A leucine in a loop of the phage head-tail adapter protein stands out in this binding site, with side chains from both halves of an antibody Fv gathered around it. The rest of the site is largely polar, spread across strands and helices.

The target sequence is: MRYKLFYLETEVPTGQKDQLGNDIMKKVLSATAYAGRFTEWTAEDVNLYGRDLTSSTRKMLCNRITPKQAKDAVRVKIDGKYYQIKSVKDLGRWRLLILNGYRL

The starting Fv is: VH: QITLKESGPTLVKPTQTLTLTCTVSGFSVTDYQVNWIRQPPGKALEWLGVISKKGKKAYNAAFMSRLTITKDNSKNQVVLTMNNMDPVDTATYYCARTSKRRHGYPLDYWGQGTLVTVSS VL: DIQMTQSPSSLSASVGDRVTITCKASQDLNTYVAWYQQKPGKAPKLLIYDTIRLETGVPDRFSGSGYGTDFTFTISSLQPEDIATYFCQQRHRTITTFGQGTKLEIK

Folding the sequences together gives this model.
């Protein structure tokens, strides 16, 4: 099975708070690269999710990120390009990331 | 069950002071920020202001000279006071909770709103 | 202050159509944009936050995308119950601003 390295873009606190006491947040890329395993949309997936989603997105599995890391993420960087995370599904040992095919 | 409910007068005269109360249930005003938003009939939403868990406030600059938001933690209530009402202030007034979720702190729960008519 | 310019102001579409609404910000918002649905006579309901994240219970036909100043809200296959006005919203520091709204009607 073929895979690519990706960096996870997550939201982290800056250490500062606004005047209402909310954490002021920023987006950063992970220091660690993770292995992502791309899988194809099946005919069953196309029936379940429709042609719009399945033709414009890619599925990527990762078992080296936690559910919290995946939930907190907004984009991934693969080969210098950013892909927006459209959704995340927790499959237990694996996180399934559905990625948009264009830059955000 | 999380709810917010706006209460107060539905008719005020020009120059009078409007006081609206947002009573919340299913969460505490000491844990969440509460916003006031209004919507003139057929028009866009206008954010008025917010009060934080600890009572800090931020207001829309267009209203800040006549707008006060306070809260009563023991009654789990947030109060909007708006002075010098004018017919253009006729709108449905909503309170809404700021989520604690990261990723932008959206307004996750809204009250049903109360229509306030300002006319002589 | 940040301005949110939403377009179109109104549109009519048929059931099954793909509907796209745009929102442009006067400043860089990164991804911090939310979308709300307001059905006639009802309070607004949160659909999408942080540009792409669906609120619990929101159907998958709703989606969002964008970054920086240009944001898009899409209904992939319009349903009769989607008749509503849609608003984009930003929060910068402590100030919240809504777009002007898009009234969606079904032909």
């Amino acid at each position: 099975m073929r895979y690519k390295l990706f960096y996870l873009e997550t939201e982290v606190p800056t250490g500062q708070k606004d005047q209402l006491g909310n954490d002021i947040m920023k987006k950063v890329l992970s220091a660690t690269a993770y292995a992502g395993r791309f899988t194809e949309w099946t005919a069953e997936d196309v029936n379940l999710y429709g042609r719009d989603l399945t033709s414009s997105t890619r599925k990527m599995l990762c078992n080296r990120i936690t559910p919290k890391q995946a939930k907190d993420a907004v984009r991934v960087k693969i080969d210098g390009k950013y892909y927006q995370i459209k959704s995340v599904k927790d499959l237990g040992r694996w996180r399934l990331l559905i990625l948009n095919g264009y830059r955000l | 069950q999380i709810t917010l409910k706006e209460s107060g007068p539905t008719l005020v005269k020009p120059t009078q002071t409007l006081t609206l109360t947002c009573t919340v249930s299913g969460f505490s005003v000491t844990d969440y920020q509460v916003n006031w938003i209004r919507q003139p009939p057929g028009k866009a939403l206008e954010w008025l202001g917010v009060i934080s868990k600890k009572g800090k406030k931020a207001y829309n600059a267009a209203f800040m000279s006549r707008l006060t938001i306070t809260k009563d933690n023991s009654k789990n209530q947030v109060v909007l006071t708006m002075n010098n009402m004018d017919p253009v202030d006729t709108a449905t007034y909503y309170c809404a909770r700021t989520s604690k979720r990261r990723h932008g702190y959206p307004l996750d729960y809204w009250g049903q709103g109360t229509l306030v008519t300002v006319s002589s | 202050d940040i301005q949110m310019t939403q377009s179109p102001s109104s549109l009519s579409a048929s059931v099954g159509d793909r509907v796209t609404i745009t929102c442009k910000a006067s400043q860089d918002l990164n991804t911090y944009v939310a979308w709300y649905q307001q059905k006639p006579g009802k309070a607004p309901k949160l659909l999408i936050y942080d540009t792409i994240r669906l609120e619990t219970g929101v159907p998958d036909r709703f989606s969002g995308s964008g970054y920086g100043t240009d944001f898009t809200f899409t209904i992939s296959s319009l349903q009769p119950e989607d008749i509503a006005t849609y608003f984009c919203q930003q929060r910068h520091r402590t100030i919240t601003t809504f777009g002007q709204g898009t009234k969606l009607e079904i032909k």

Residues are numbered sequentially along each chain, not by an antibody scheme. Every structure, and every verdict on whether a mutation strengthens, weakens or maintains binding, is computed rather than measured.

The leucine, target L20, initially lies against heavy-chain V50, S52, K56 and A58 and light-chain T94. Elsewhere, CDR-H3 reaches target E11 and D72, CDR-L1 meets target K27, and CDR-L2 rests on the strand around target Q84. Each variant is made from the running best, at first the starting Fv, and compared with it.

Heavy-chain S52L + light-chain R93K gives a far lower predicted affinity. The CDR-H2 serine sits against target L20, while the CDR-L3 arginine only grazes target D18. The variant cannot be placed reliably on the target, so its contacts are unknown. Crowding by the larger leucine is plausible, but the two mutations cannot be separated.

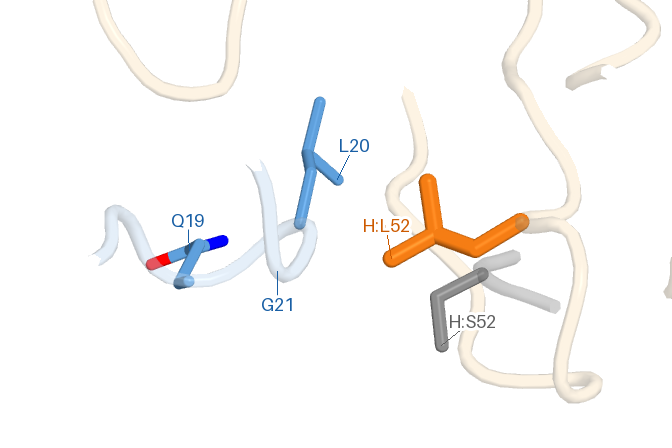
Heavy-chain S52L beside target Q19, L20 and G21, with the old side chain gray, the new one orange and target residues blue. The close-ups each come from a single predicted structure, whose polar contacts are dashed; the discussion ignores those that don't recur across predictions.

With heavy-chain K56S + light-chain T94F, predicted affinity is about the same, and the starting Fv is retained. The serine still touches target L20. The phenylalanine covers target D18, Q19 and L20 as threonine does but, lacking a hydroxyl, loses the hydrogen bond to Q19. A new bond from light-chain Y32 to target K27 may compensate.

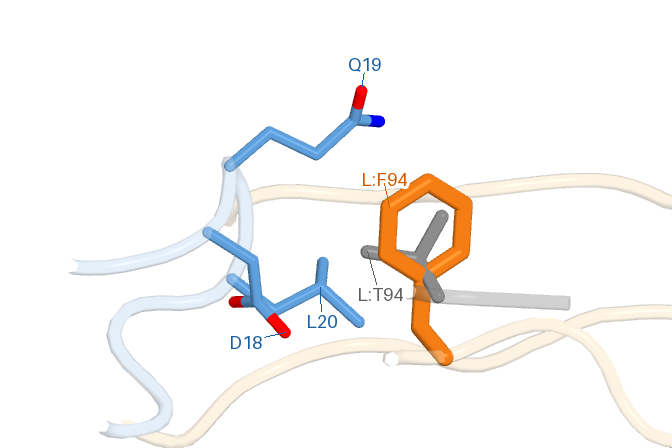
Light-chain T94F with target D18, Q19 and L20.

Heavy-chain Q33E + light-chain T51S has higher predicted affinity and becomes the running best. The CDR-H1 glutamate keeps glutamine's hydrogen bond to target N22. In CDR-L2, serine hydrogen-bonds to target Q84, which threonine hardly reaches, and neighbouring light-chain I52 gains packing against target K86 and N100. A closer fit here may outweigh losses elsewhere, including the salt bridge from light-chain R18 to target D52.

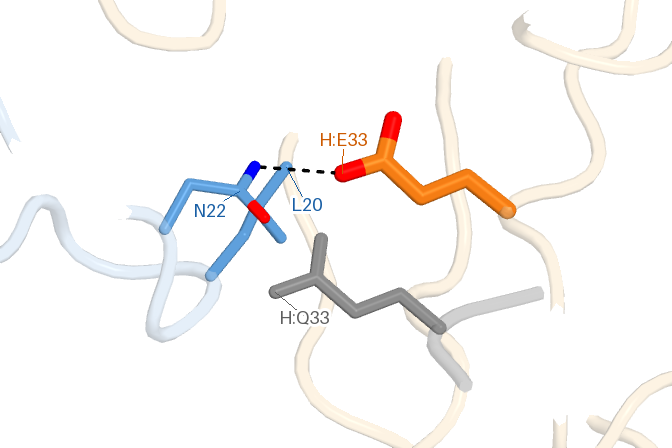
Heavy-chain Q33E with target L20 and N22.

For heavy-chain S52R + light-chain I52N, predicted affinity is much lower. A long, charged arginine replaces the small serine beside target L20, and a polar amide replaces the isoleucine lying against target Q84, K86 and N100. No dependable model of the complex emerges, so the fault could lie at either position.

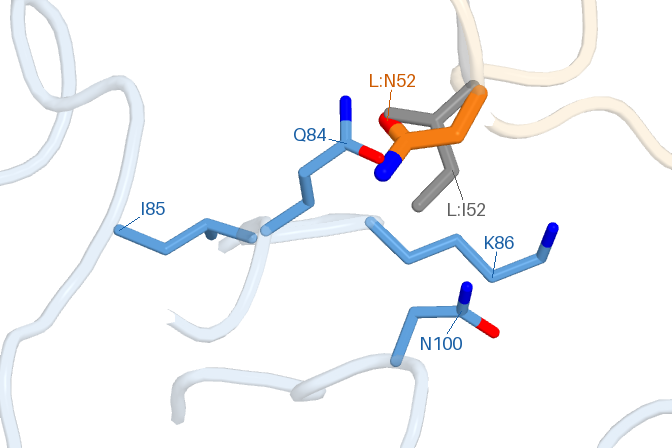
Light-chain I52N, laid onto the earlier design's pose, with target Q84, I85, K86 and N100.

Heavy-chain K57Q + light-chain I52N lowers predicted affinity. Heavy-chain position 57 bonds to target Q19 through its backbone, and glutamine preserves that. The asparagine still touches target Q84 and bonds to the backbone of I85, but gives up K86 and N100, suggesting that a hydrogen bond does not always repay lost packing. Since the previous variant shares I52N, its steeper fall points to heavy-chain S52R.

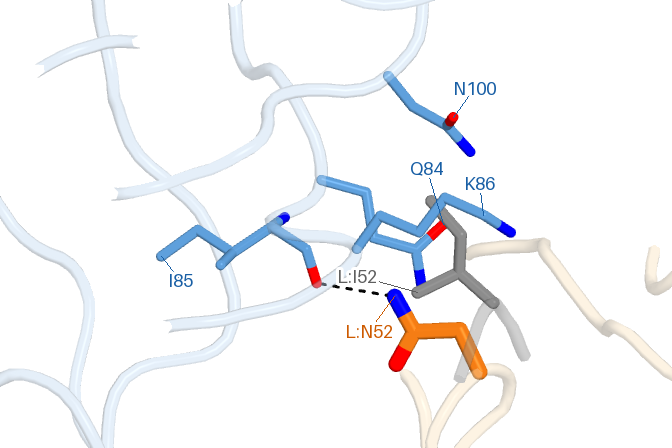
Light-chain I52N with target Q84, I85, K86 and N100.

Heavy-chain V50L + light-chain Y32W leaves predicted affinity essentially unchanged, and neither mutation is kept. Leucine meets target L20 as valine does. Tryptophan, also a hydrogen-bond donor, keeps tyrosine's bond to target E11 but loses the one to K27 and the packing on both. Other hydrogen bonds disappear too, so the contacts do not readily explain the even result.

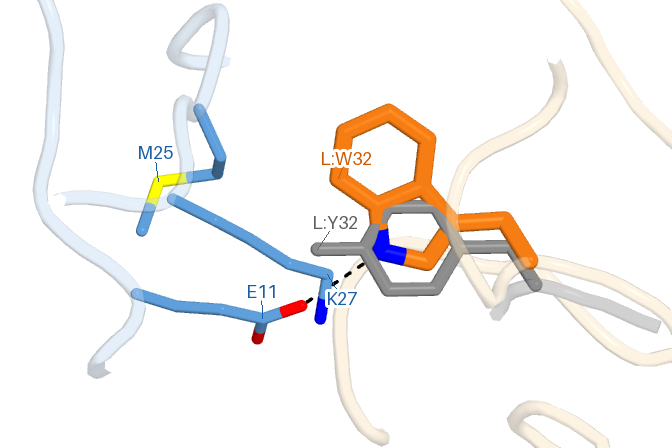
Light-chain Y32W with target E11, M25 and K27.

After light-chain R53N + R93Y, predicted affinity is lower. Light-chain R53 reaches the backbone of target A73, whereas the shorter asparagine merely brushes target Q84 and K86, and the nearby bond from light-chain S51 to target Q84 goes. The new tyrosine retains contact with target I24, making the CDR-L2 change the likelier cause.

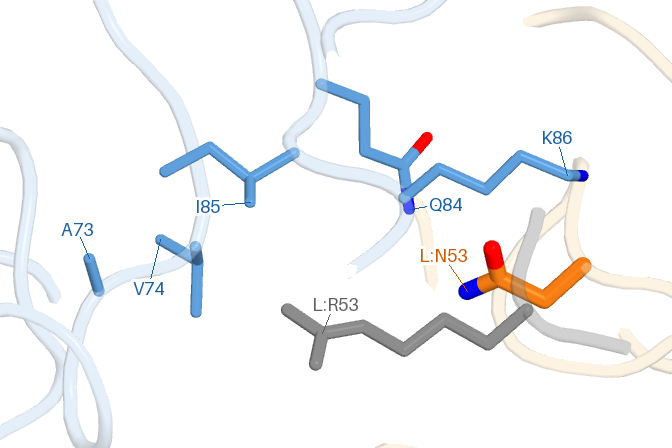
Light-chain R53N with target A73, V74, Q84, I85 and K86.

Heavy-chain S52I + light-chain D50A sends predicted affinity far lower, with no trustworthy placement on the target. The aspartate has only marginal contact with target Q84 in the running best, whereas the serine rests on target L20. Leucine, arginine and isoleucine in its place have each accompanied a large drop, which suggests that space there is tight.

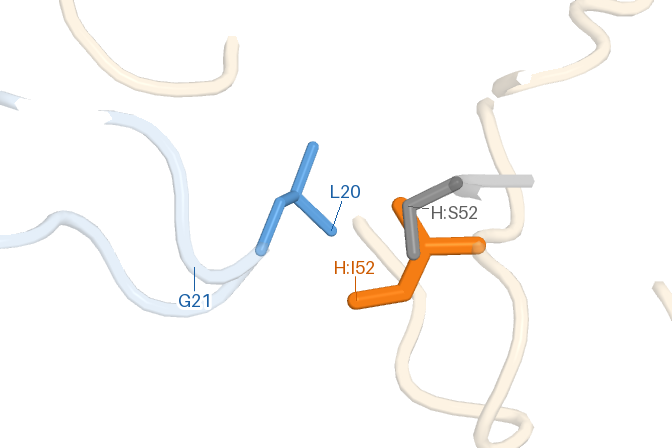
Heavy-chain S52I with target L20 and G21.

The variant heavy-chain E33I + light-chain T94W comes out lower in predicted affinity. Isoleucine cannot make glutamate's hydrogen bond to target N22 and leans on L20 instead. Tryptophan holds target Q19 and L20 but loses D18, and heavy-chain K56 and K57 also let go of this loop. New CDR-H3 contacts with target D23 and M25 apparently do not cover the cost.

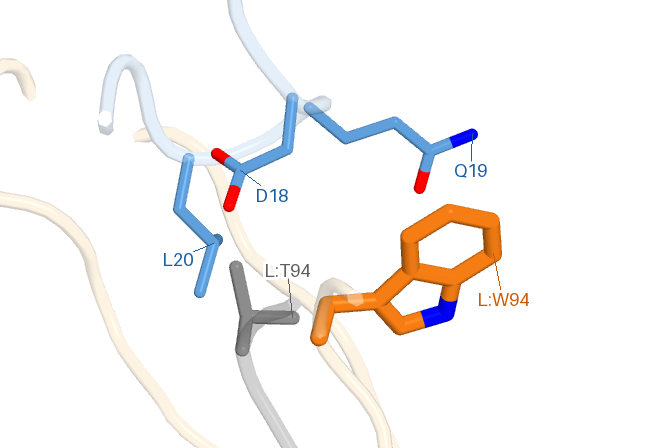
Light-chain T94W with target D18, Q19 and L20.

With light-chain I52Q + T94M, predicted affinity is far lower. Two branched side chains, one on the target's Q84 strand and one on its L20 loop, give way to longer, more flexible ones. Disturbing both patches together may be the problem, though the modelled complex is too uncertain to show it.

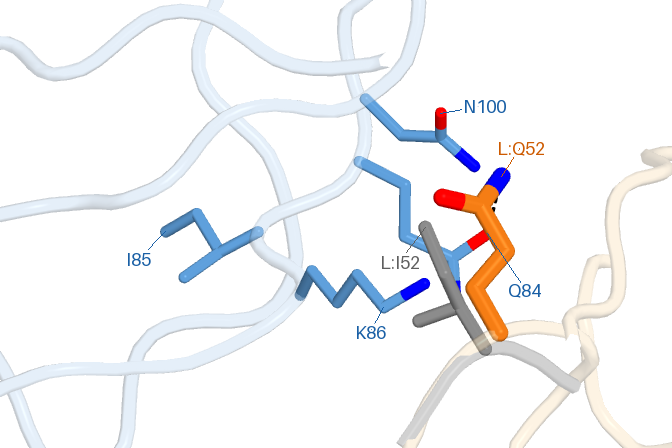
Light-chain I52Q with target Q84, I85, K86 and N100.

Heavy-chain Y105N + light-chain R53Y yields lower predicted affinity. The CDR-H3 tyrosine lies against target N22, while asparagine finds no lasting contact. In CDR-L2, the new tyrosine trades arginine's bond to the target A73 backbone for one to I85 and packing on K86. Light-chain G66 also loses its bond to target Q84. Either mutation could be responsible.

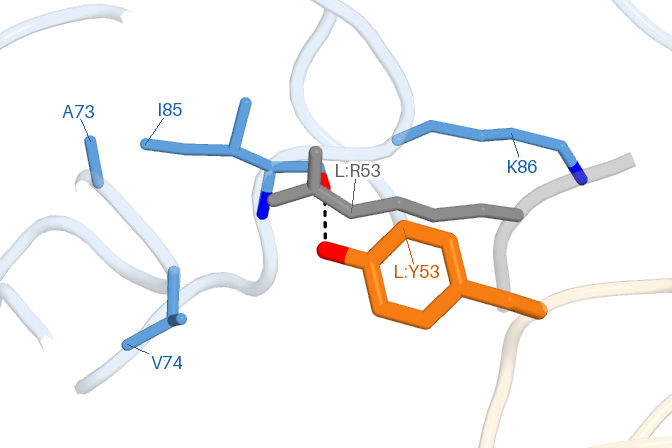
Light-chain R53Y with target A73, V74, I85 and K86.

For light-chain N30Q + D50S, predicted affinity is higher, and both mutations join the running best. Glutamine, one methylene longer than asparagine, adds a hydrogen bond to target K27 while keeping the packing there. The serine, like the aspartate before it, scarcely meets target Q84. The extra reach is a plausible explanation, although the serine may contribute.

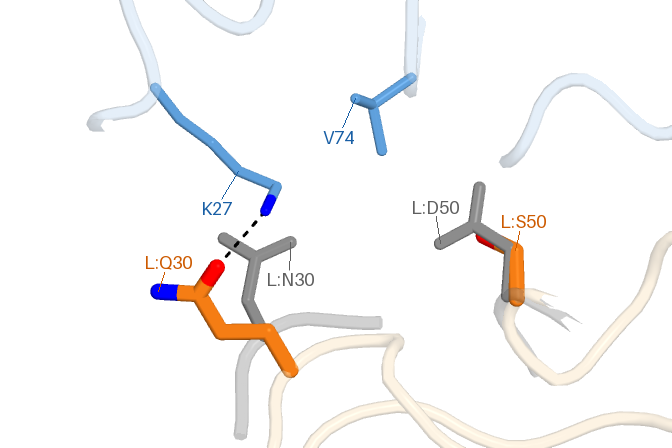
Light-chain N30Q + D50S with target K27 and V74.

Heavy-chain E33F + light-chain Y32L has much lower predicted affinity. Phenylalanine lies against target L20 and N22 but cannot keep the hydrogen bond to N22. Leucine forfeits tyrosine's bonds to target E11 and K27 and only skims E11. Both mutations offer plain hydrocarbon to polar partners, which probably leaves those partners poorly satisfied.

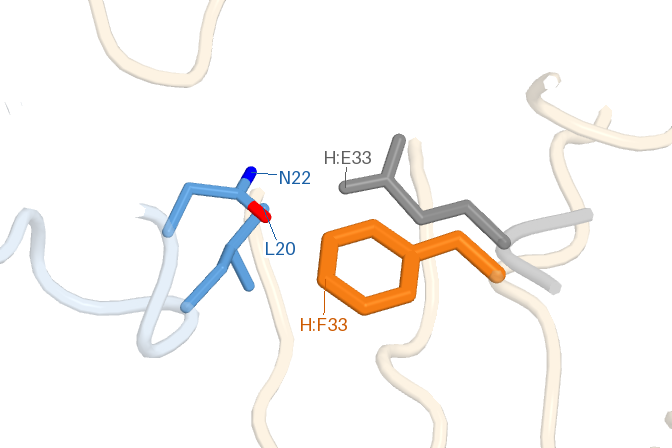
Heavy-chain E33F with target L20 and N22.

Light-chain R53Y + T94S lowers predicted affinity sharply. In the running best, the arginine bridges the backbones of target A73 and I85; tyrosine touches K86 but keeps only the I85 bond. Serine, lacking threonine's methyl, exchanges packing on target D18 for a hydrogen bond. Every replacement of this arginine has lost target A73 and accompanied a decline, suggesting that its reach matters.

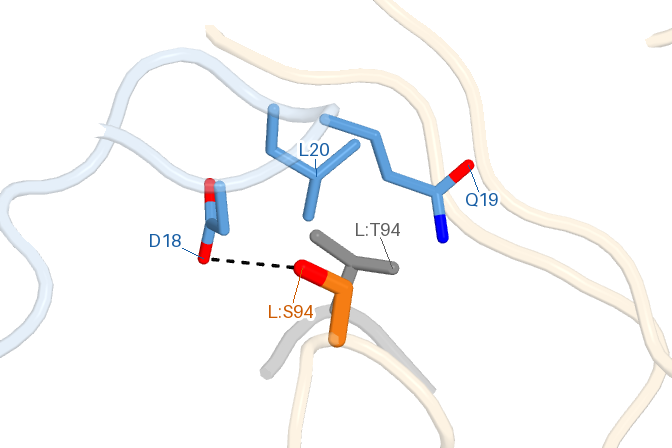
Light-chain T94S with target D18, Q19 and L20.

With heavy-chain S52V + K57W, predicted affinity is lower. Valine still meets target L20, and tryptophan preserves the backbone bond to target Q19, but heavy-chain V50 loses touch with target L20. Even modest added bulk may shift the fit around that leucine, though the tryptophan could share the blame.

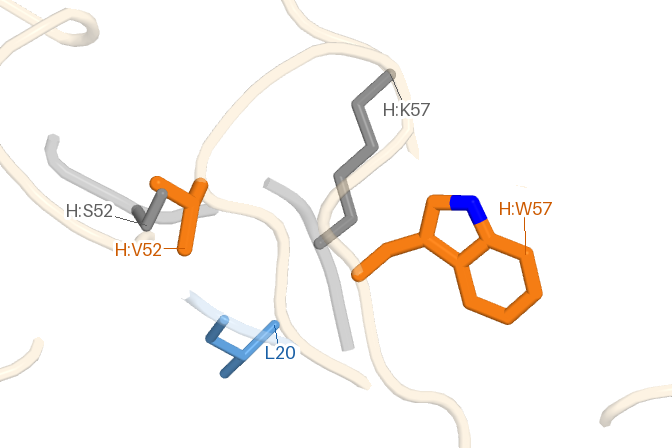
Heavy-chain S52V + K57W with target L20.

Heavy-chain Y105S + light-chain I52V brings higher predicted affinity and is carried forward. By now the tyrosine only brushes target N22 and D23, so little is lost when serine makes no stable contact. Valine keeps the packing on target Q84 and the backbone bond to K86, while shedding isoleucine's packing on K86 and N100. No new contact explains the gain.

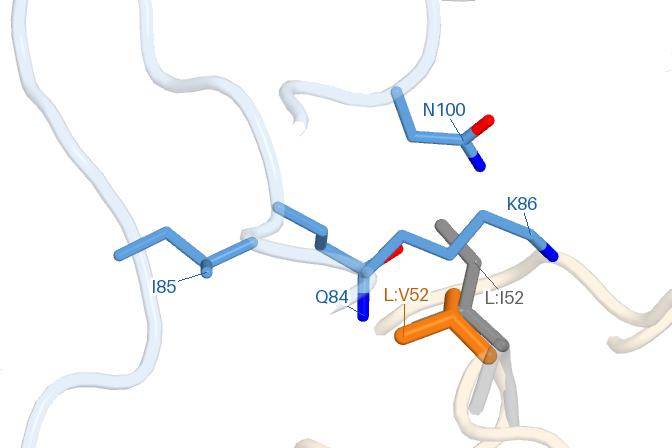
Light-chain I52V with target Q84, I85, K86 and N100.

After heavy-chain R102Y + light-chain V52W, predicted affinity is far lower. The arginine forms a salt bridge with target D72, whereas tyrosine holds on to nothing consistently. Tryptophan spreads over target V74, Q84, I85 and K86, yet light-chain S51 and heavy-chain H103 lose their hydrogen bonds to the target. The broader packing seems unable to replace these polar links.

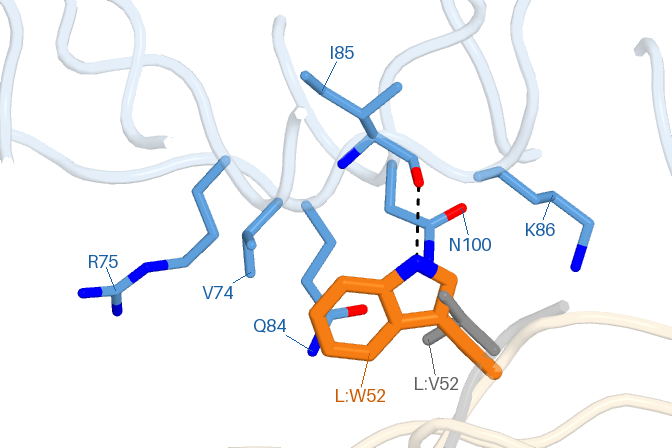
Light-chain V52W with target V74, R75, Q84, I85, K86 and N100.

Heavy-chain H103W + light-chain T94N results in lower predicted affinity. Histidine bonds to the backbones of target K71 and A73; the larger tryptophan bonds to that of D72 instead and extends across E9, T10, E11, K27 and V74. Asparagine bonds to target D18 but packs only against L20. Either rearrangement could account for the decline.

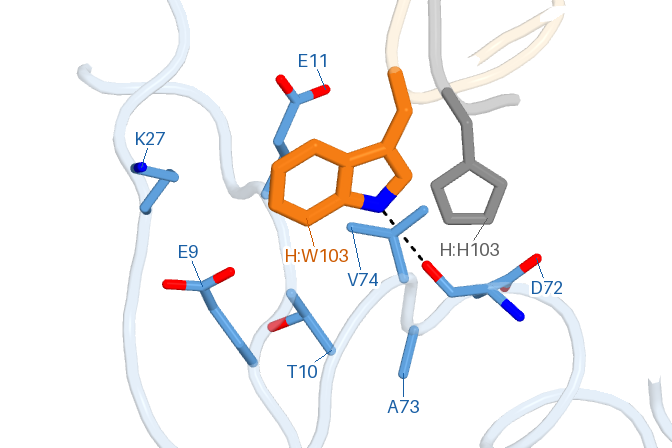
Heavy-chain H103W with target E9, T10, E11, K27, D72, A73 and V74.

The best design overall combines heavy-chain Q33E + Y105S with light-chain N30Q + D50S + T51S + I52V. Its predicted affinity is far higher than that of the starting Fv, and its interface is modelled with confidence.

Its sequence is: VH: QITLKESGPTLVKPTQTLTLTCTVSGFSVTDYEVNWIRQPPGKALEWLGVISKKGKKAYNAAFMSRLTITKDNSKNQVVLTMNNMDPVDTATYYCARTSKRRHGSPLDYWGQGTLVTVSS VL: DIQMTQSPSSLSASVGDRVTITCKASQDLQTYVAWYQQKPGKAPKLLIYSSVRLETGVPDRFSGSGYGTDFTFTISSLQPEDIATYFCQQRHRTITTFGQGTKLEIK

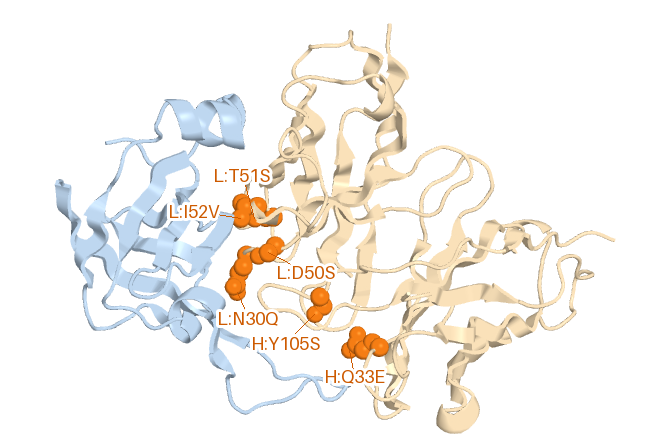
The final complex, with the target pale blue, the binder pale orange and side chains that differ from the start as orange spheres.

Against this target, the predictions favor a close fit around its L20 loop: a small serine at heavy-chain 52, packing from heavy-chain V50 and K56, and a hydrogen-bonding side chain such as glutamate at heavy-chain 33 for target N22. Threonine suits light-chain 94, although phenylalanine appears tolerated.

On the polar surface, they favor side chains with the reach to make specific bonds. Light-chain Q30 and Y32 serve target K27 and E11, heavy-chain R102 pairs with target D72, and heavy-chain H103 and light-chain R53 hold the target backbone around A73. Beside target Q84, the preferred combination is serine at light-chain 51 and a compact hydrophobic residue at light-chain 52, supported by light-chain framework residues G66 and Y67.

Because the mutations come in pairs, these preferences remain inferences. With that caution, the predictions argue against bulk at heavy-chain 52, amides or a large aromatic at light-chain 52, purely hydrophobic residues at heavy-chain 33 or light-chain 32, and replacing light-chain R53 or heavy-chain R102 and H103.